# Reshaping a nanobody against acylphosphatase

The target was a bacterial acylphosphatase, a small enzyme that hydrolyzes acyl phosphates. Its site spanned two helices and the neighboring strands, where glutamates lay among hydrophobic side chains.

Target sequence: MARKRVVTRVEGMVQGVYFRDYAQKEARGLDLSGWVRNRPDGTVEVVLEGEAEKVELMLAWLHTGSPQAEVKEVQVTEEQPLGDKTAFAIRYN

Starting nanobody: QVQLQESGGGLVQPGGSLRLSCAASGFTFSDSVMSWVRQAPGEGREWVSSILTDSGSTYYADSVKGRFTIARDNVKNTLYLLMDSLKSDDTAVYYCARYDRGSGKQSWGQGTQVTVSS

In silico complex, binder last:
Amino acid sequence: MARKRVVTRVEGMVQGVYFRDYAQKEARGLDLSGWVRNRPDGTVEVVLEGEAEKVELMLAWLHTGSPQAEVKEVQVTEEQPLGDKTAFAIRYN
Amino acid sequence: QVQLQESGGGLVQPGGSLRLSCAASGFTFSDSVMSWVRQAPGEGREWVSSILTDSGSTYYADSVKGRFTIARDNVKNTLYLLMDSLKSDDTAVYYCARYDRGSGKQSWGQGTQVTVSS
């Protein structure tokens, strides 16, 4: 049960399309910790930590996103796991 | 060079079944996470299901869970979607998708039409 933590930037038409609501639903369904938030540059930041296979499944989902999103790229940076066990949440800052 | 070709769509009645296939080439299929994504007329794209590499770990949208099964054959480089208990809401073009983490982009096939109508 290897753990993985990733920080992602989702680029495209991804704000104002309920992306964060869908991301929270999917990440919680996969028992992942982390957060999703809009960034001022128009991208969406998604941080994921949990079981490595679940992180990879969530990454696959991010390339489609919410029904109204048009995802162009998902840039992924791997980090050392922090032991985060909190529920995945939307952040507004 | 990535090529994804979907097939197996068609017209079926509610409650019917179909098996979709996606022939893949131009990349190392066994190392790729593969997905099915669908798009109904006038709507955005809806993620349907994903499957990991050799482990076969799978994940499904709530709208299809229990009715659809994603599968892969890494010898034949083929992705499958087995659809049972089809509903009119499943009418869409179904696309096979492959993620390239190096580029951060997704490749898509041309799609296959599934129409569920009585």
């Amino acid at each position: 049960m290897a753990r993985k933590r990733v920080v992602t930037r989702v680029e495209g038409m991804v704000q104002g399309v309920y992306f964060r609501d869908y991301a929270q639903k999917e990440a919680r369904g996969l028992d992942l910790s982390g957060w999703v938030r809009n960034r001022p540059d128009g991208t969406v930041e998604v941080v994921l930590e949990g079981e490595a296979e679940k992180v990879e499944l969530m990454l696959a989902w991010l390339h489609t996103g919410s029904p109204q999103a048009e995802v162009k790229e998902v840039q992924v940076t791997e980090e050392q796991p922090l032991g985060d066990k909190t529920a995945f949440a939307i952040r507004y800052n | 060079q990535v090529q994804l070709q979907e097939s197996g769509g068609g017209l079926v009645q509610p409650g019917g079944s179909l098996r979709l296939s996606c022939a893949a080439s131009g990349f190392t299929f066994s190392d790729s996470v593969m997905s099915w994504v669908r798009q109904a007329p006038g709507e955005g794209r809806e993620w349907v299901s994903s499957i990991l590499t050799d482990s076969g770990s799978t994940y499904y949208a709530d709208s299809v869970k229990g009715r659809f099964t994603i599968a892969r054959d890494n010898v034949k480089n083929t992705l499958y979607l087995l659809m049972d208990s089809l509903k009119s809401d499943d009418t869409a073009v179904y696309y096979c998708a492959r993620y390239d983490r190096g580029s951060g982009k997704q490749s898509w096939g041309q799609g296959t039409q599934v129409t569920v109508s009585s």

All structures and binding effects here were computed, not measured, and may be mistaken. Residues are numbered sequentially along each chain, not by an antibody scheme.

At the start, the nanobody's CDR2 loop lay against the target's helices around Glu26, Glu53 and Leu57. CDR3 reached from the target's Glu56 and His63 to the strand carrying Glu73 and Val74. Each variant was built on the best design so far and compared with it.

## CDR3 along the helix

With leucine in place of Arg101 in CDR3, the nanobody came out behind in the prediction. Arginine had formed a salt bridge with the target's Glu56, although it also sat near the like-charged Lys4. Leucine merely rested against Glu56, and the binder's Tyr59 lost its hydrogen bonds to the target's Glu26. These polar losses may have outweighed the relief of repulsion.

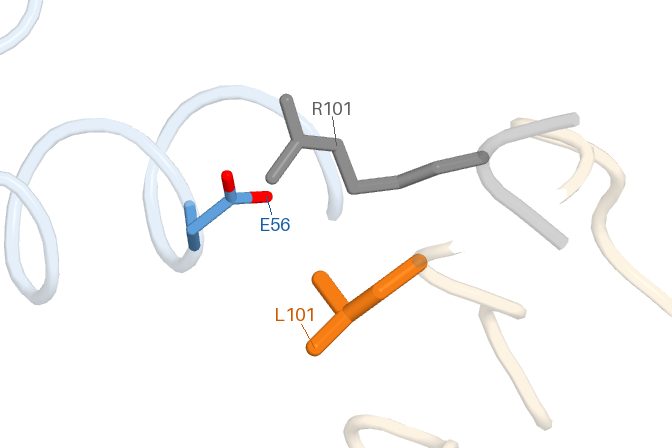
Leucine (orange) in place of Arg101 (gray) beside the target's Glu56 (blue), with the old binder laid onto the new pose. Dashes in these pictures mark polar contacts in a single prediction; the description keeps to bonds found in a majority of the models.

Serine in place of Asp100 came out ahead in the prediction and was carried forward. Neither residue touched the target steadily, but the binder's Val33 and Tyr99 gained contacts with the target's Ala60 and Leu59, respectively. Removing a negative charge near an acidic surface may have helped, or the loop may have settled differently.

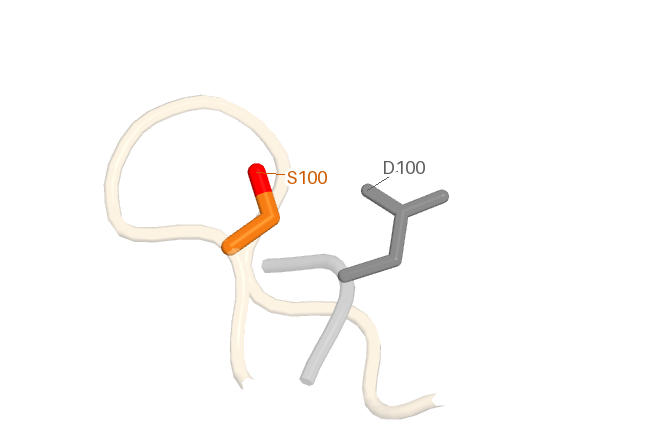
Serine in place of Asp100, with no target residue close enough to draw.

Asparagine in place of Gln106, late in CDR3, left its variant far behind in the prediction. The shorter amide lay against the target's His63, as glutamine had. Elsewhere, the binder's Val33 lost the target's Ala60 while CDR3 gained contacts along the strand. These shifts did not explain so large a drop.

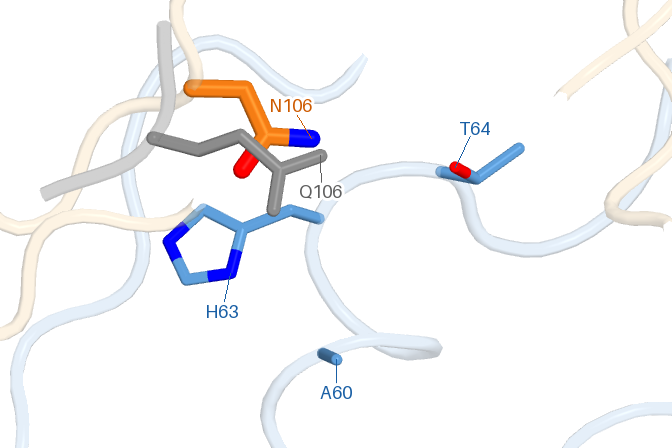
Asparagine in place of Gln106, near the target's Ala60, His63 and Thr64.

## The strands and the neighboring helices

A variant with isoleucine in place of Ser57 in CDR2 and tyrosine in place of Gly104 in CDR3 came out ahead in the prediction, becoming the best design so far. Isoleucine traded a hydrogen bond with the target's Glu53 for packing against it. Tyrosine kept glycine's backbone hydrogen bond to the target's His63, lay against Leu59 and Val76, and hydrogen-bonded to Glu78. A ring with a polar tip plausibly suited this hydrophobic patch with a charged rim, though the two substitutions shared the credit.

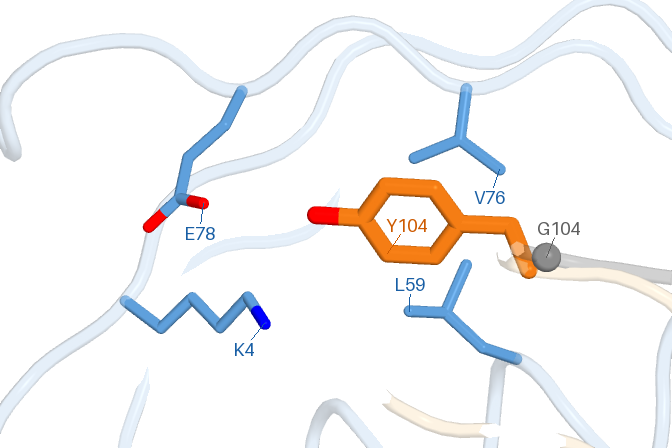
Tyrosine in place of Gly104, among the target's Lys4, Leu59, Val76 and Glu78.

Tyrosine in place of Ser35 in CDR1, valine in place of Tyr104 and tyrosine in place of Gln106 together fell far behind in the prediction. The variant could not be placed reliably on the target, so its contacts were unknown. Ser35 had only grazed the target's Ala60, and Gln106 had rested on His63. Crowding by the new rings and loss of the old one were both possible causes.

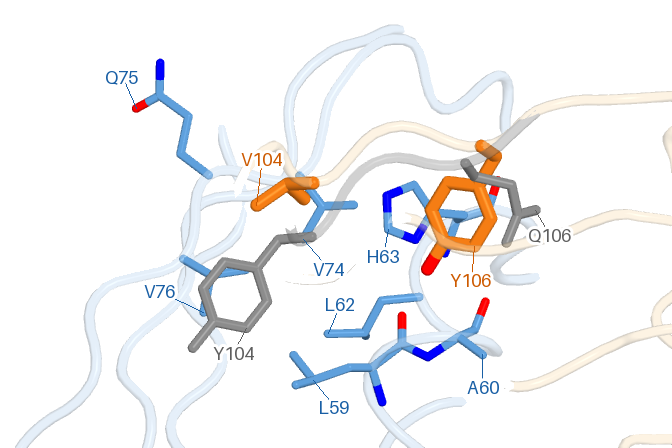
Valine in place of Tyr104 and tyrosine in place of Gln106, laid onto the earlier design's pose near the target's Leu59, His63 and Val76.

Combining leucine in place of Tyr59, asparagine in place of Arg101 and isoleucine in place of Tyr104 put the nanobody far behind in the prediction. In CDR2, leucine retained only the target's Leu30 and could not supply tyrosine's hydrogen bonds to Glu26. Asn101 stayed against the target's Glu56. Ile104 made a backbone hydrogen bond to the target's Val74 but gave up Leu59, Val76 and Glu78, suggesting that a backbone bond was a poor exchange for the ring's reach.

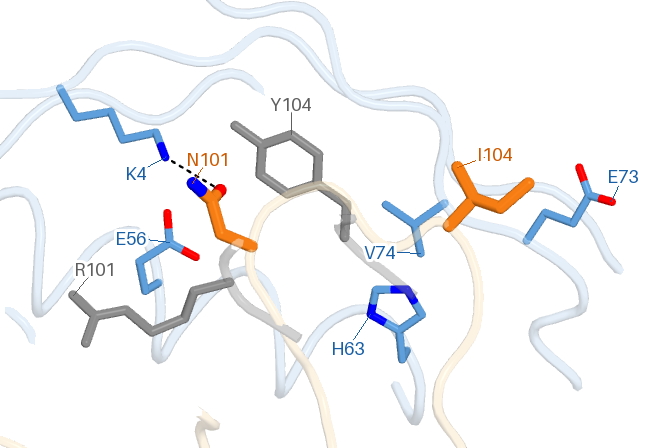
Isoleucine in place of Tyr104 and asparagine in place of Arg101 near the target's Glu56, His63 and Val74, with the old binder laid onto the new pose.

## The helix face from Glu53 to His63

Isoleucine in place of Leu52 and arginine in place of Ser55, both in CDR2, came out about level in the prediction and were not kept. Isoleucine covered the target's Glu53 and Leu57 as leucine had. Arginine turned a hydrogen bond with Glu53 into a salt bridge. Surface charge pairs must compete with water, which may be why this one brought no clear gain.

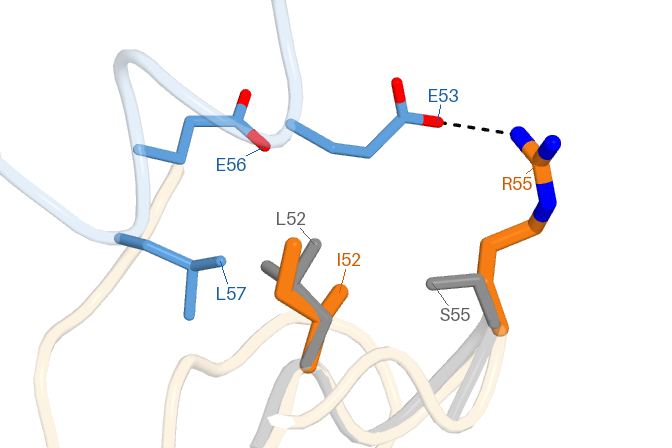
Isoleucine in place of Leu52 and arginine in place of Ser55, beside the target's Glu53, Glu56 and Leu57.

The prediction was essentially unchanged by methionine in place of Gln106, so glutamine stayed. Both side chains leaned on the target's His63, suggesting that this contact did not need an amide.

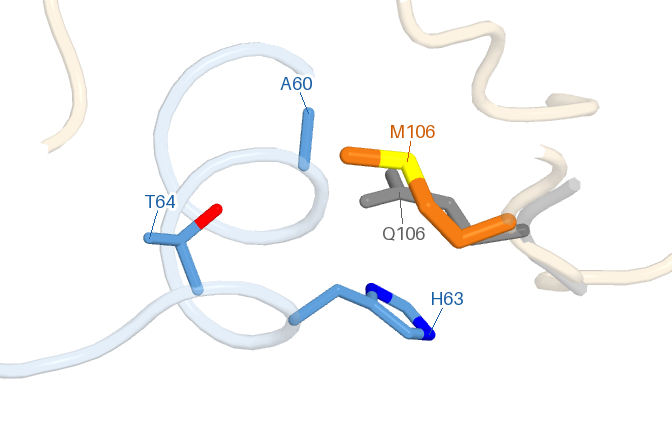
Methionine in place of Gln106, near the target's Ala60, His63 and Thr64.

With tryptophan in place of Tyr99 and glutamine in place of Arg101, the design came out far behind in the prediction. Tryptophan kept tyrosine's contacts with the target's Leu59, Ala60 and His63 and added a hydrogen bond to Glu56, which glutamine also touched. However, the binder's Val33 lost the target's Glu56 and Ala60. The larger ring may have held CDR1 away from the helix.

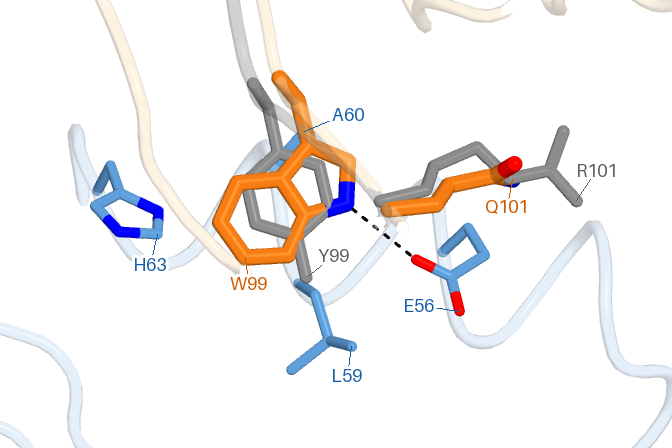
Tryptophan in place of Tyr99 and glutamine in place of Arg101, by the target's Glu56, Leu59, Ala60 and His63.

Leucine in place of Tyr59, paired with valine in place of Tyr104, landed far behind in the prediction. Leucine again reached only the target's Leu30. Valine lay along the target's Glu73 and Val74, without tyrosine's contacts to Leu59, Val76 and Glu78. The smaller aliphatic side chains apparently could not replace the pair of tyrosines, although the cost of each was not separated.

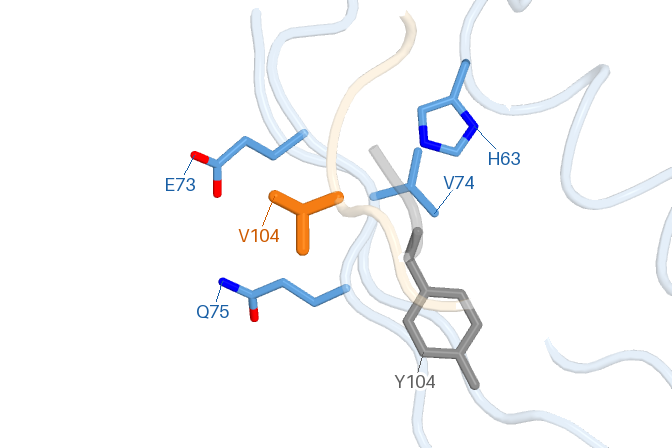
Valine in place of Tyr104 near the target's His63, Glu73 and Val74, with the old binder laid onto the new pose.

Asparagine in place of both Val33 in CDR1 and Leu52 in CDR2 came out behind in the prediction. Valine had covered the target's Glu56 and Ala60, and leucine its Glu53 and Leu57, but the asparagines touched only Leu57. The binder's Ser55 and Ile57 also lost the target's Glu53. Despite its charges, this helix face seemed to favor nonpolar partners here, which can lie along a glutamate's carbon stem.

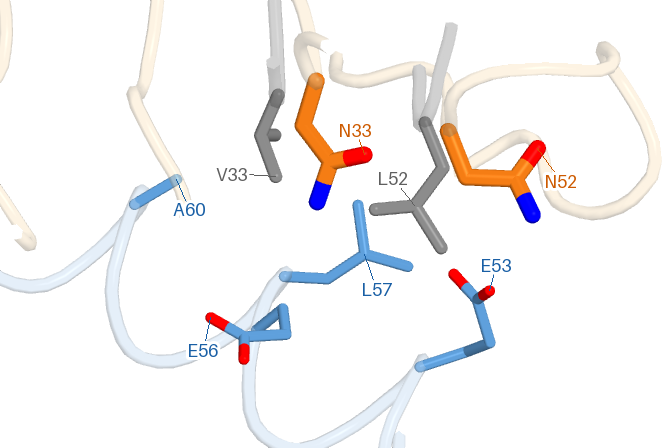
Asparagine in place of Val33 and of Leu52, facing the target's Glu53, Glu56, Leu57 and Ala60.

In CDR3, leucine in place of Tyr99, leucine in place of Arg101 and lysine in place of Gly102 came out ahead in the prediction, and all were carried forward. Leu99 kept the target's Leu59 and Ala60 but let go of His63. Leu101 lay against the target's Glu56, as arginine had by this stage, and residue 102 still had no lasting contact. The binder's Tyr104 gained a hydrogen bond to the target's Lys4.

Leu101 alone had come out behind earlier, when it replaced a salt bridge. Its effect therefore probably depended on its surroundings, unless the other substitutions simply outweighed its cost.

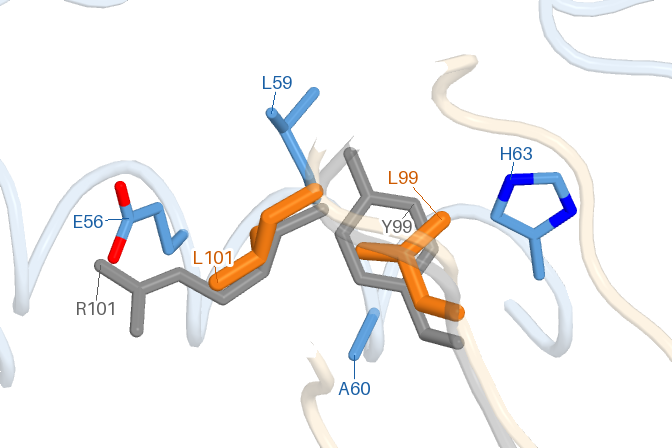
Leucine in place of Tyr99 and of Arg101, by the target's Glu56, Leu59, Ala60 and His63.

A variant carrying isoleucine in place of Val33, serine in place of Ile57 and aspartate in place of Ser100 fell behind in the prediction. Ile33 kept the target's Glu56 but lost Ala60, and neither Ser57 nor the binder's Ser55 held its contact with the target's Glu53. Asp100 made no steady contact but restored a negative charge. The result agreed with the earlier gains at positions 57 and 100 without isolating either.

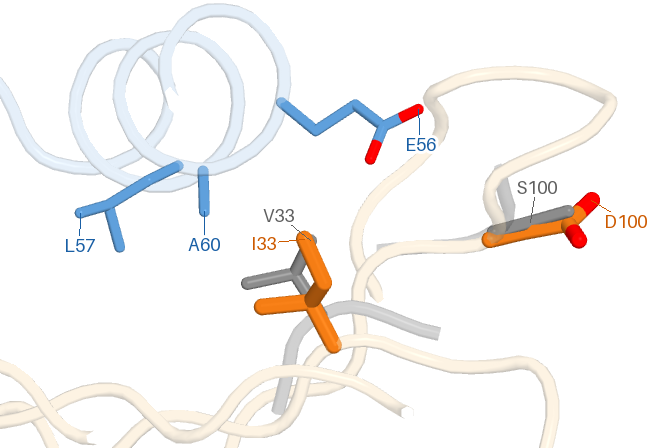
Isoleucine in place of Val33 and aspartate in place of Ser100, with the target's Glu56, Leu57 and Ala60.

Isoleucine in place of Leu52 with proline in place of Gln106 finished about even in the prediction, and neither was adopted. Isoleucine preserved the packing on the target's Glu53 and Leu57, and proline that on His63. Since compact proline was tolerated, shortness alone was unlikely to explain the earlier result with Asn106.

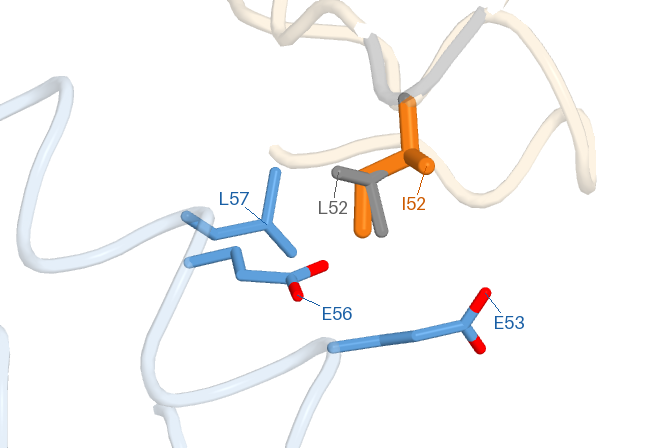
Isoleucine in place of Leu52, beside the target's Glu53, Glu56 and Leu57.

## CDR2 across the two helices

On its own, asparagine in place of Tyr59 came out roughly level in the prediction and was not kept. Tyrosine had hydrogen-bonded to the target's Glu26 and covered Leu30 and Leu57, whereas asparagine touched only Leu57. The contacts did not explain this tolerance. It did hint that losing Tyr104 had mattered in the variants that replaced both tyrosines.

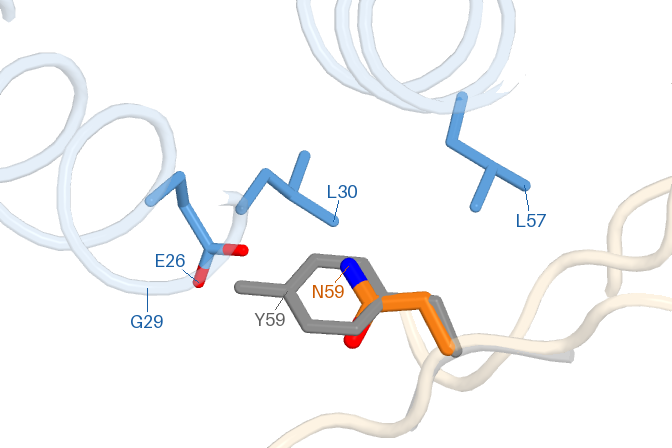
Asparagine in place of Tyr59, near the target's Glu26, Gly29, Leu30 and Leu57.

Phenylalanine in place of Leu52, methionine in place of Ser55 and glycine in place of Tyr59 sent the design far behind in the prediction. Phenylalanine kept the target's Glu53 but exchanged Leu57 for Glu56. Methionine touched Glu53 without serine's hydrogen bond, and glycine made no stable contact. Uncovering the target's Leu57 from both binder positions 52 and 59 may have been costly.

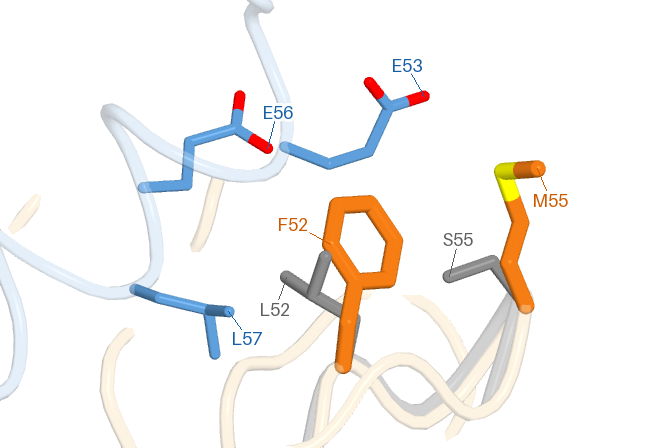
Phenylalanine in place of Leu52 and methionine in place of Ser55, by the target's Glu53, Glu56 and Leu57.

With tyrosine in place of Ser55, the variant roughly tied the best design so far in the prediction, and serine stayed. The ring only brushed the target's Glu53, while the backbone of the binder's Tyr104 gained a hydrogen bond to the target's His63. Serine's hydrogen bond to Glu53 thus appeared dispensable.

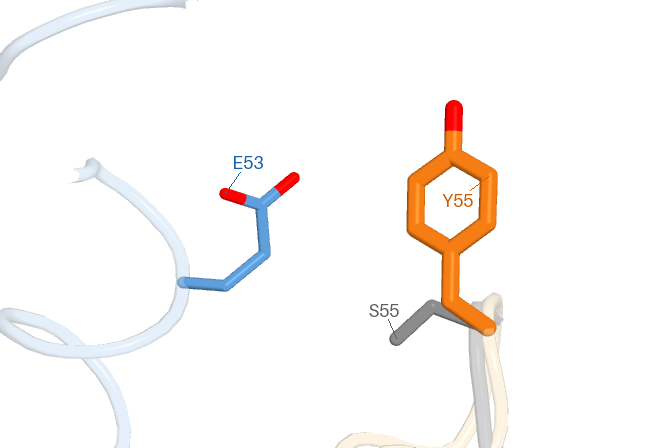
Tyrosine in place of Ser55, next to the target's Glu53.

Phenylalanine in place of Ser35, asparagine in place of Tyr59 and tyrosine in place of Lys105 came out far behind in the prediction. Phe35 settled on the target's Ala60, while the binder's Val33 lost both that residue and Glu56. Tyr105 gave up lysine's salt bridge to the target's Glu73 and found no new partner. Asn59 again touched only the target's Leu57. Because it had been neutral alone, suspicion fell on crowding at position 35, the lost charge pair, or both.

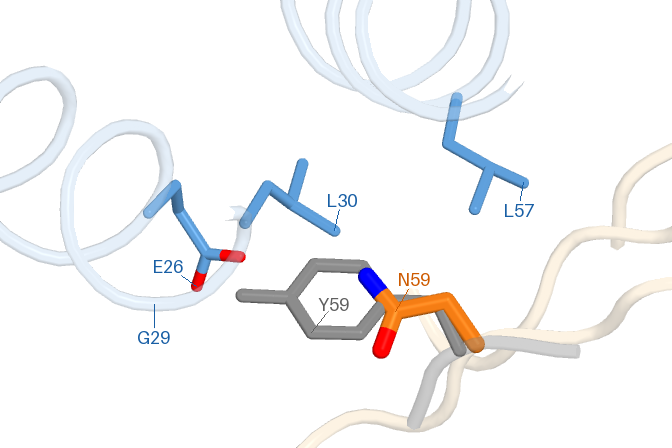
Asparagine in place of Tyr59, with the target's Glu26, Gly29, Leu30 and Leu57.

## The whole interface

The best design overall came out far ahead of the starting nanobody in the prediction, with a confidently modelled interface. Its retained substitutions were Ile57, Leu99, Ser100, Leu101, Lys102 and Tyr104.

Final nanobody: QVQLQESGGGLVQPGGSLRLSCAASGFTFSDSVMSWVRQAPGEGREWVSSILTDSGITYYADSVKGRFTIARDNVKNTLYLLMDSLKSDDTAVYYCARLSLKSYKQSWGQGTQVTVSS

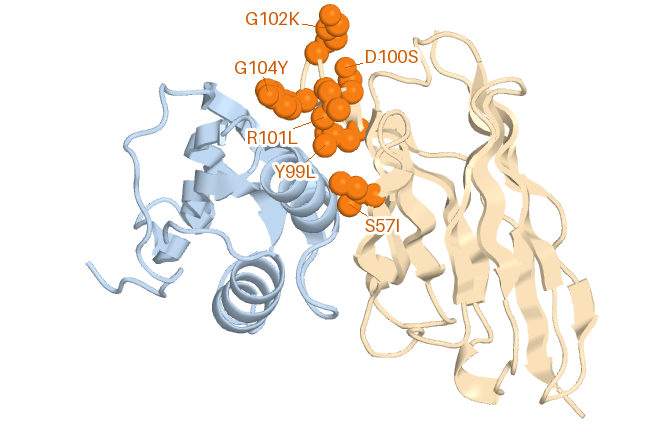
The final complex, with the target pale blue, the binder pale orange and the side chains that differ from the start as orange spheres.

Against this target, the predictions favored moderately sized nonpolar side chains along the helix from Glu53 to Ala60, supplied by the binder's Val33, Leu52, Ile57, Leu99 and Leu101. At binder position 104 they favored tyrosine, which covered the target's Leu59 and Val76 while hydrogen-bonding to Lys4 and Glu78. Serine was preferred to aspartate at position 100, the only gain traced to a single substitution.

Around this core, the binder's Lys105 paired with the target's Glu73. Its framework residues Trp47 and Asp62, never varied, met the target's Trp61 and Lys25, respectively. Binder positions 55, 59 and 106 accepted some replacements without predicted benefit.

The predictions disfavored asparagine at binder position 106. They also went against combinations that put larger rings at 35, 52 or 99, asparagines at 33 and 52, or valine or isoleucine at 104. Overall, they favored a binder that kept its nonpolar packing on the helix and reached the strands with a polar-tipped aromatic ring.